The target is RNA polymerase subunit sigma-24 from the Parcubacteria group.

Target sequence: MLEGEIDIIELAKKGDQDAFATLYDHYHTPIYRFVVLKVSLRHEAEDLAHEVFLSAWRNLPRFKSRGFPFSSWLYKIARNRVIDYYRTAKPKVDLEDIPQGLTQDDVDHEADLNLDFDLKRVKAAMQTLSPDQQDVLILRYVEDYSPKEISKILKKKEGTIRIIQHRAIKALKEKIS

Starting minibinder: MEEEEEKVLKKALKMVKRYRERRMRRAKRGGGDGSEDSEEEREELLRKVRRYVRKTFITSEEAILYLILAIVYAE

All structures and outcomes here are computed, with each change judged from a predicted interface rather than measured.

## Positions 14, 21 and 57

Does swapping the binder's Lys14 to Arg, Glu21 to Arg and Phe57 to Ile leave the target held more firmly? No, predicted binding is about the same. The first two sit in helix 1 and the third in a loop, but neither design docks convincingly, so there are no contacts to compare. The starting design remains the baseline, the best so far, on which each variant builds.

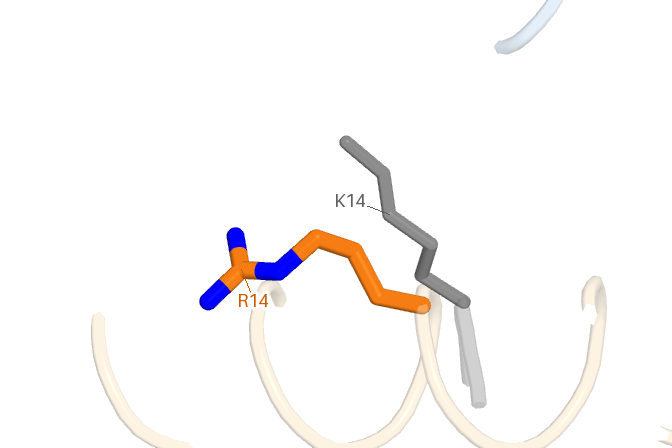
Lys14 to Arg, with the old binder overlaid on the new pose and no target residue near enough to draw; close-ups show old side chains in gray, new ones in orange and target residues in blue. These views use one predicted model apiece and draw its polar contacts as dashes; some don't hold up in repeat predictions, and the text doesn't count them.

## Position 28

Is Lys28 to Glu bad news for binding? No, the prediction is neither better nor worse. Reversing this charge in helix 1 still leaves the binder without a reliable placement, and the baseline stays.

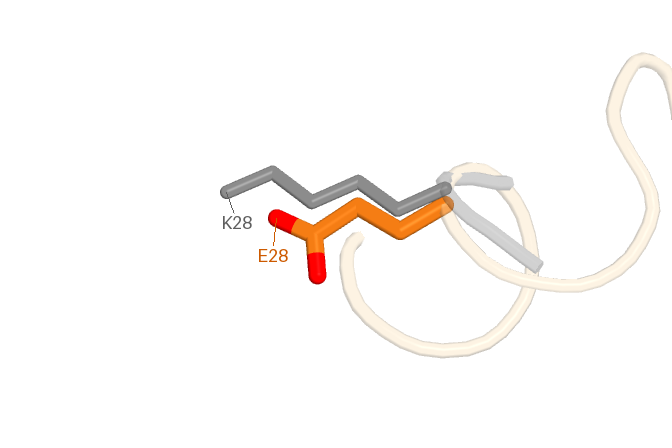
Lys28 to Glu, with the old binder overlaid on the new pose and no target residue in range.

## Position 58

Can we order Ile58 to Pro without worrying about losing binding? Yes, predicted binding improves greatly. The binder now docks convincingly, and the backbone of Pro58 hydrogen-bonds to the target's Arg33. Proline restricts backbone motion, so it may hold the loop between helices 2 and 3 in a shape that suits the target. This becomes the baseline.

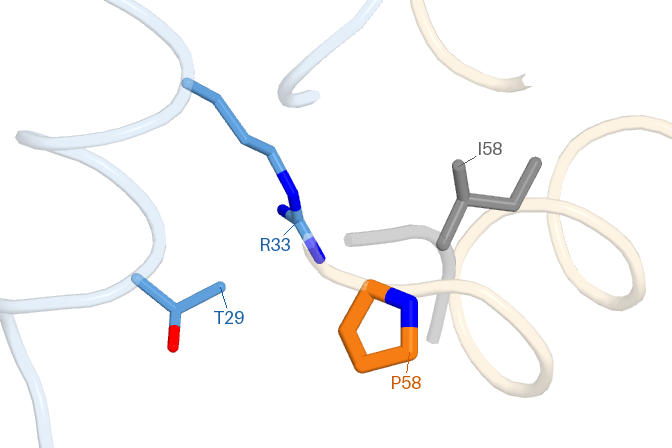
Ile58 to Pro, with target residues Thr29 and Arg33.

## Position 62

Consider Glu62 to Ala, in helix 3. Does it raise, lower or preserve binding? It raises predicted binding. Glu62 makes a salt bridge with the target's Arg42 and rests against Leu119, which alanine only grazes. Elsewhere, the binder's Leu13 and Lys17 reach the target's Asp118, and Arg54 replaces Arg50 as the binder's salt-bridge partner for the target's Asp144. Perhaps the smaller, helix-friendly alanine lets the binder settle better. The baseline adopts it.

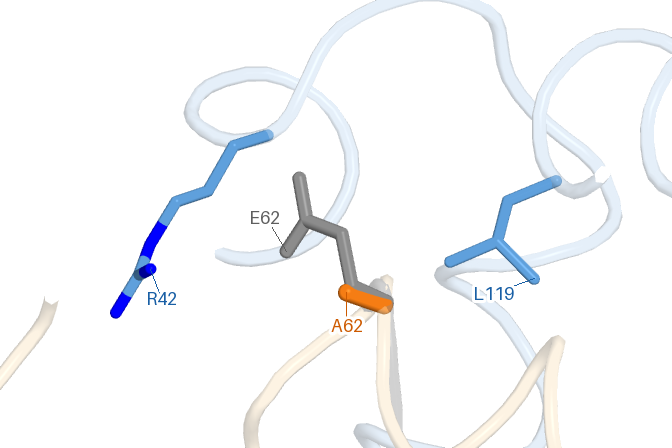
Glu62 to Ala, with target residues Arg42 and Leu119.

## Positions 17, 54 and 65

Is the grip firmer with Lys17 to Arg, Arg54 to His and Leu65 to Ile? No, it is predicted to be far weaker. The pose shifts, and position 17 loses its hold on the target's Asp112 and Asp118. In helix 2, His54 gives up the salt bridge to the target's Asp144, though it hydrogen-bonds to Arg33. In helix 3, Ile65 still meets the target's Leu37, Leu119 and Val122 but misses Lys123. Any of these could be responsible, and none is kept.

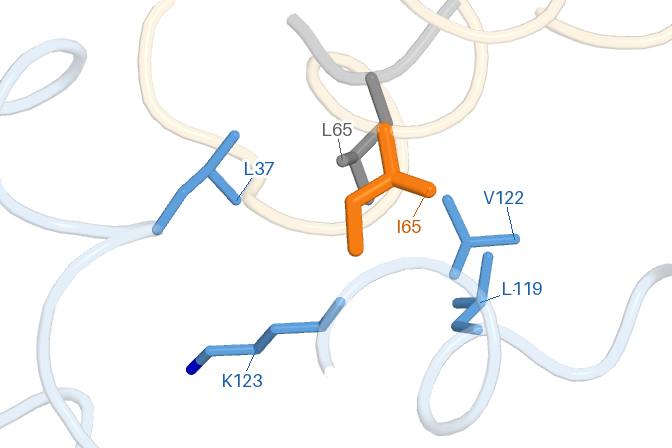
Leu65 to Ile, with target residues Leu37, Leu119, Val122 and Lys123.

## Positions 17, 66 and 71

Does binding suffer with Lys17 to Arg, Tyr66 to Leu and Ile71 to Val? No, it is predicted to improve. Arg17 has no lasting contact, and Leu66 only brushes the target's Leu119, as tyrosine does. Val71, in helix 3, keeps the contact with the target's Tyr141 and adds Ile169, while the binder's Glu43 gains a salt bridge to the target's Arg140. Valine may fit that nonpolar patch better, but the credit can't be separated. All three swaps join the baseline.

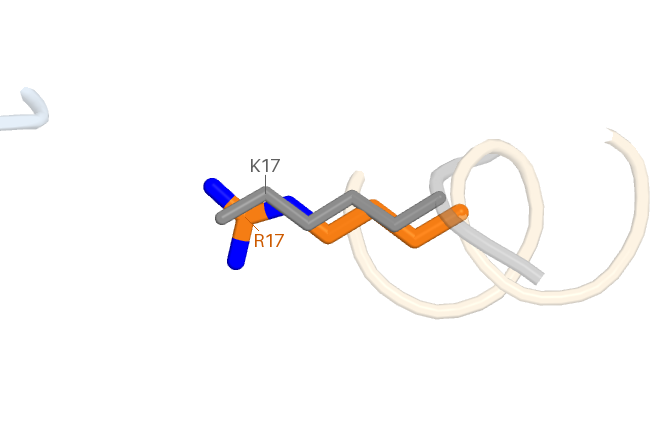
Lys17 to Arg, with the old binder overlaid on the new pose and no target residue close enough to show.

## Position 6

Is Glu6 to Arg safe to order? Yes, binding is expected to hold steady. Glu6, in helix 1, skims the target's Leu115, whereas arginine lies against Asp112 and forms a salt bridge with Asp116. The charge suits this acidic stretch, but the binder's Met1 and Lys10 lose the target's Leu115, possibly cancelling the benefit. The baseline keeps Glu6.

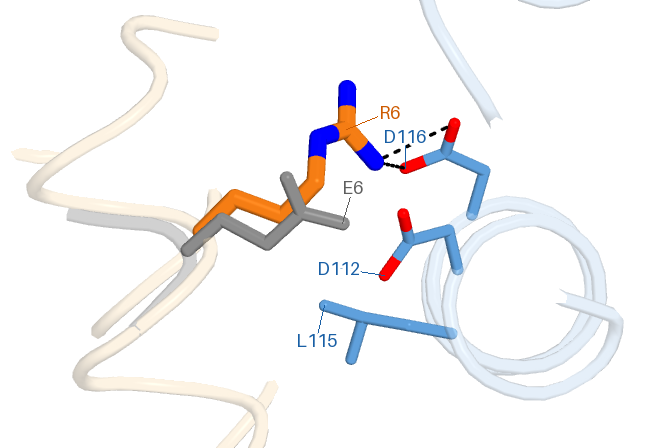
Glu6 to Arg, with target residues Asp112, Leu115 and Asp116.

## Position 47

What does Arg47 to Ile do to binding? It preserves it, in the prediction. This helix 2 arginine hardly reaches the target's Asp144, and isoleucine makes no stable contact, so little seems to be at stake. Arg47 stays.

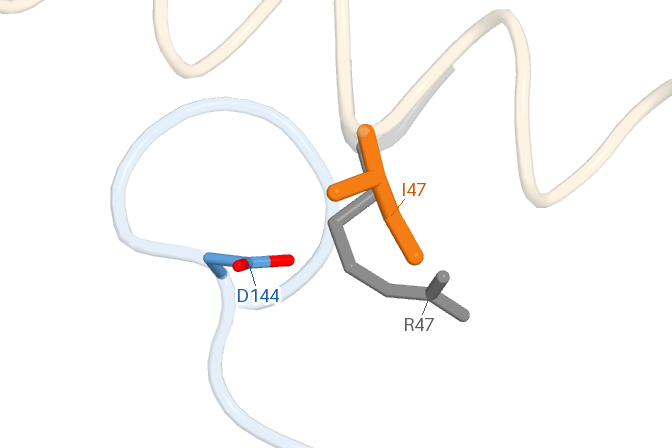
Arg47 to Ile, with target residue Asp144.

## Positions 65 and 67

Do Leu65 to Ile and Leu67 to Ile tighten the hold? No, the predicted hold is much looser. Ile65 touches the same target residues as leucine, and position 67 moves from the target's Val142 to Tyr141. Those contacts don't explain so large a drop. Isoleucine branches closer to the backbone, which might disturb the shape or fit of helix 3. Both leucines stay.

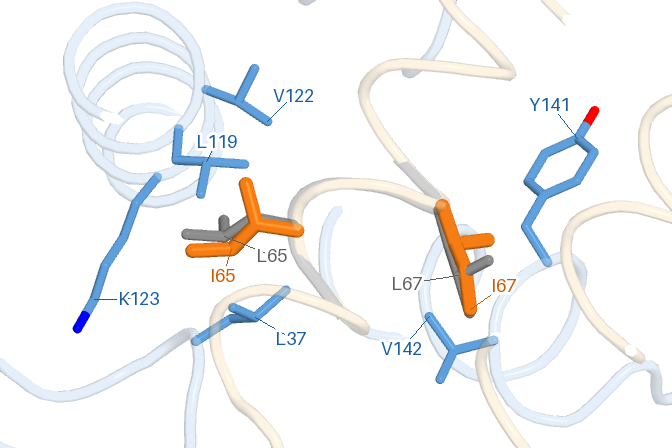
Leu65 to Ile and Leu67 to Ile, with target residues Leu37, Leu119, Val122, Lys123, Tyr141 and Val142.

## Positions 61, 64 and 65

Are Glu61 to Leu, Ile64 to Leu and Leu65 to Ile bad news together? Yes, predicted binding falls. In helix 3, Leu61 cannot keep glutamate's salt bridge to the target's Lys123, Leu64 loses the target's Val142, and Ile65 retains leucine's partners. The variant is dropped. Ile65 has now appeared in three weaker designs, which makes it a suspect, although it is never tested alone.

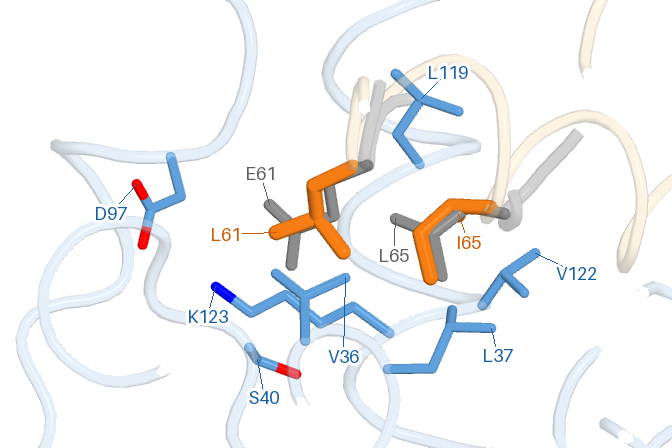
Leu65 to Ile and Glu61 to Leu, with target residues including Val36, Leu37, Leu119, Val122 and Lys123.

## Positions 64, 72 and 75

Can we order Ile64 to Trp, Val72 to Ile and Glu75 to Asn without risking binding? No, predicted binding drops sharply. Trp64 trades the target's Arg33 for Val36, Ile72 adds Ile176, and the terminal Asn75 exchanges packing against the target's Lys173 for a backbone hydrogen bond. Helix 2 also loses contacts with the target's Arg140, Tyr141 and Val142. Tryptophan's bulk is a plausible cause, but an unproven one. The baseline stands.

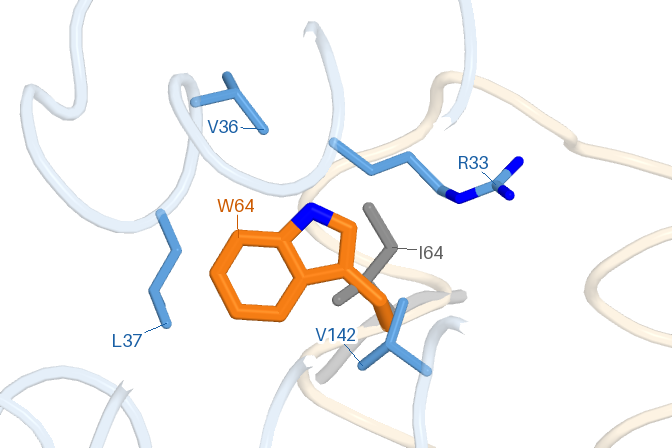
Ile64 to Trp, with target residues Arg33, Val36, Leu37 and Val142.

## Position 72

Take Val72 to Ile alone. Does binding rise, fall or hold? It is predicted to hold. Either side chain, near the end of helix 3, rests on the target's Leu172 and Lys173. The extra carbon seems tolerated, pointing to the other swaps for the previous drop. Val72 stays.

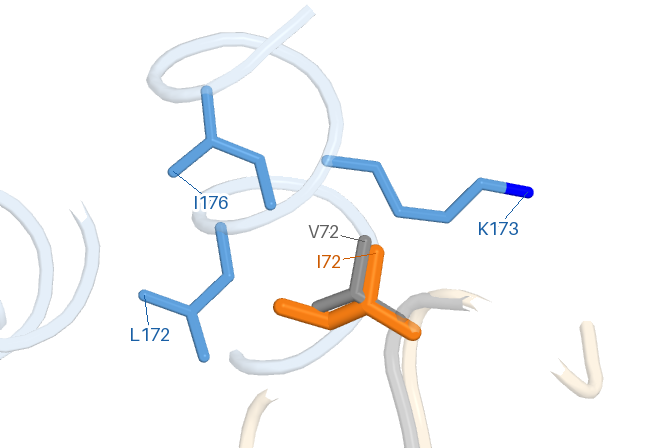
Val72 to Ile, with target residues Leu172, Lys173 and Ile176.

## Positions 10 and 66

Is the target bound more firmly with Lys10 to Phe and Leu66 to Asn? No, far less firmly in the prediction. Phe10 loses lysine's contact with the target's Leu115, and the binder's Met1 lets go of it too. Asn66 grazes the target's Leu119 just as leucine does, but asparagine is a poor helix former and might unsettle helix 3. Either swap could matter, and neither is kept.

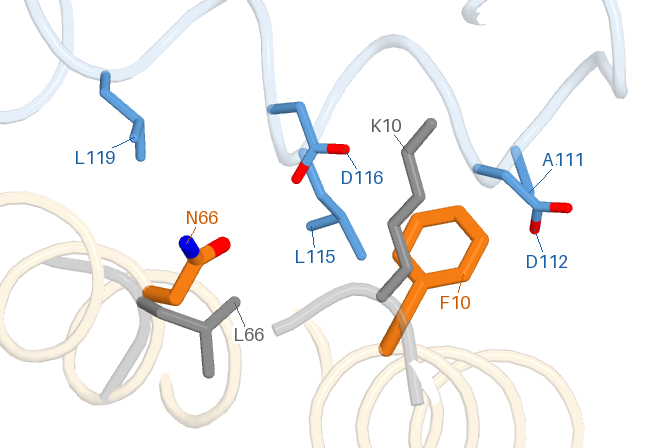
Lys10 to Phe and Leu66 to Asn, with target residues Ala111, Asp112, Leu115, Asp116 and Leu119.

## Positions 47, 54 and 71

Do Arg47 to Asp, Arg54 to Glu and Val71 to Ser hurt binding? Yes, it is predicted to weaken. Glu54 turns a like-charge encounter with the target's Arg33 into a salt bridge, but loses hydrogen bonds to the backbone of Val142 and Glu143. Asp47 brings negative charge near the target's Asp144, and polar Ser71 loses the target's Ile169. These costs may outweigh the new bridge. The baseline is unchanged.

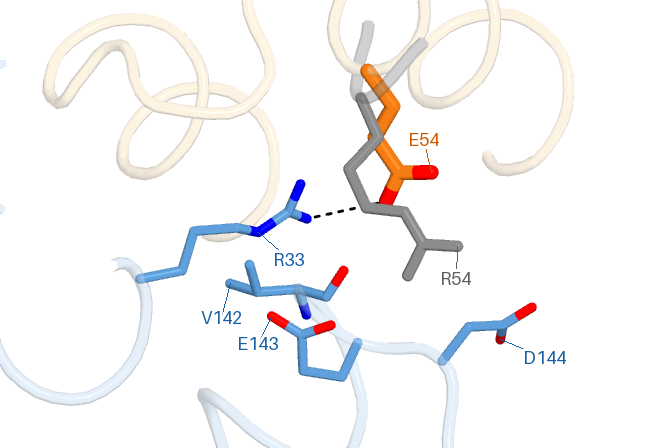
Arg54 to Glu, with target residues Arg33, Val142, Glu143 and Asp144.

## Position 59

Could we order Thr59 to Ser without losing binding? Yes, predicted binding barely moves. Both loop residues lean on the target's Tyr32, so threonine's methyl group appears dispensable. With nothing gained, Thr59 stays.

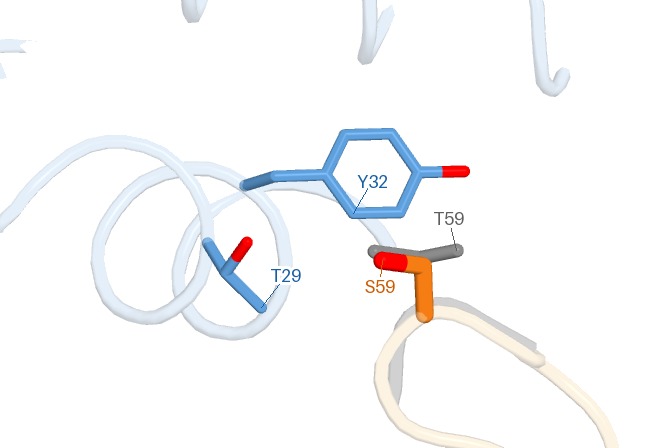
Thr59 to Ser, with target residues Thr29 and Tyr32.

## Positions 28 and 54

Consider Lys28 to Glu with Arg54 to Tyr. Do they raise, lower or preserve binding? They raise predicted binding. Position 28 has no steady target contact before or after. Tyr54 packs against the target's Arg33 without arginine's repulsion, and nestles against Val142 while keeping the hydrogen bond to its backbone. The binder's Leu46 also reaches the target's Tyr141. Tyrosine is the likelier contributor, but it isn't isolated, and His54 made similar contacts in a much weaker variant. Both swaps are kept.

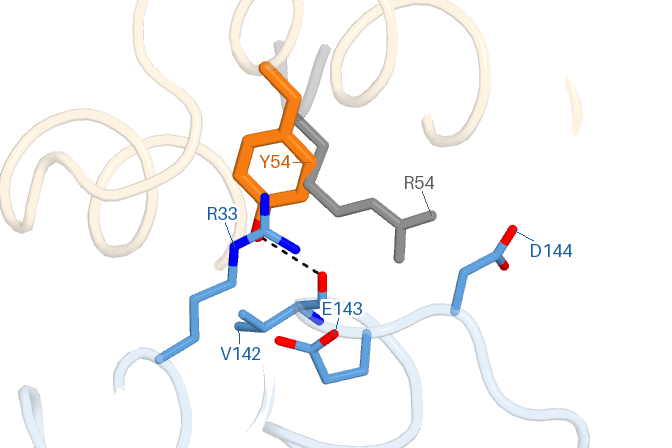
Arg54 to Tyr, with target residues Arg33, Val142, Glu143 and Asp144.

## What this target wants

That last variant is the best overall, with a confidently modelled interface and far better predicted binding than the start. It carries Arg17, Glu28, Tyr54, Pro58, Ala62, Leu66 and Val71.

Final sequence: MEEEEEKVLKKALKMVRRYRERRMRRAERGGGDGSEDSEEEREELLRKVRRYVYKTFPTSEAAILLLILAVVYAE

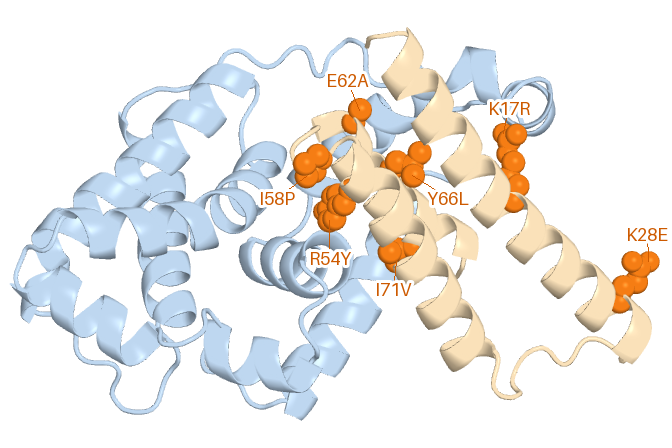
The final complex, with the target in pale blue, the binder in pale orange and side chains that differ from the start as orange spheres.

The predictions favor proline at binder position 58 above all, and alanine over glutamate at 62. Each helps as a single swap.

They also favor a face of medium-sized nonpolar side chains on helix 3. The binder's Ile64, Leu65, Ile68 and Leu69 cover the target's Leu37, Leu119, Val122, Met126 and Val142, while its Val71 and Val72 meet the target's Tyr141, Ile169, Leu172 and Ile176. Beside that face, the binder's Tyr54 packs on the target's Arg33 and Val142, and helix 1 rests on the target's Leu115.

Complementary charges surround this core: the binder's Lys10, Glu43, Arg50 and Glu61 pair with the target's Asp112, Arg140, Asp144 and Lys123, respectively. A new salt bridge does not guarantee a predicted gain, though, as Arg6 shows.

The predictions lean most consistently against isoleucine at binder position 65. They also suggest avoiding tryptophan at 64, phenylalanine at 10, an acid at 47 and polar residues at 66 or 71, though each of these is seen only alongside other swaps.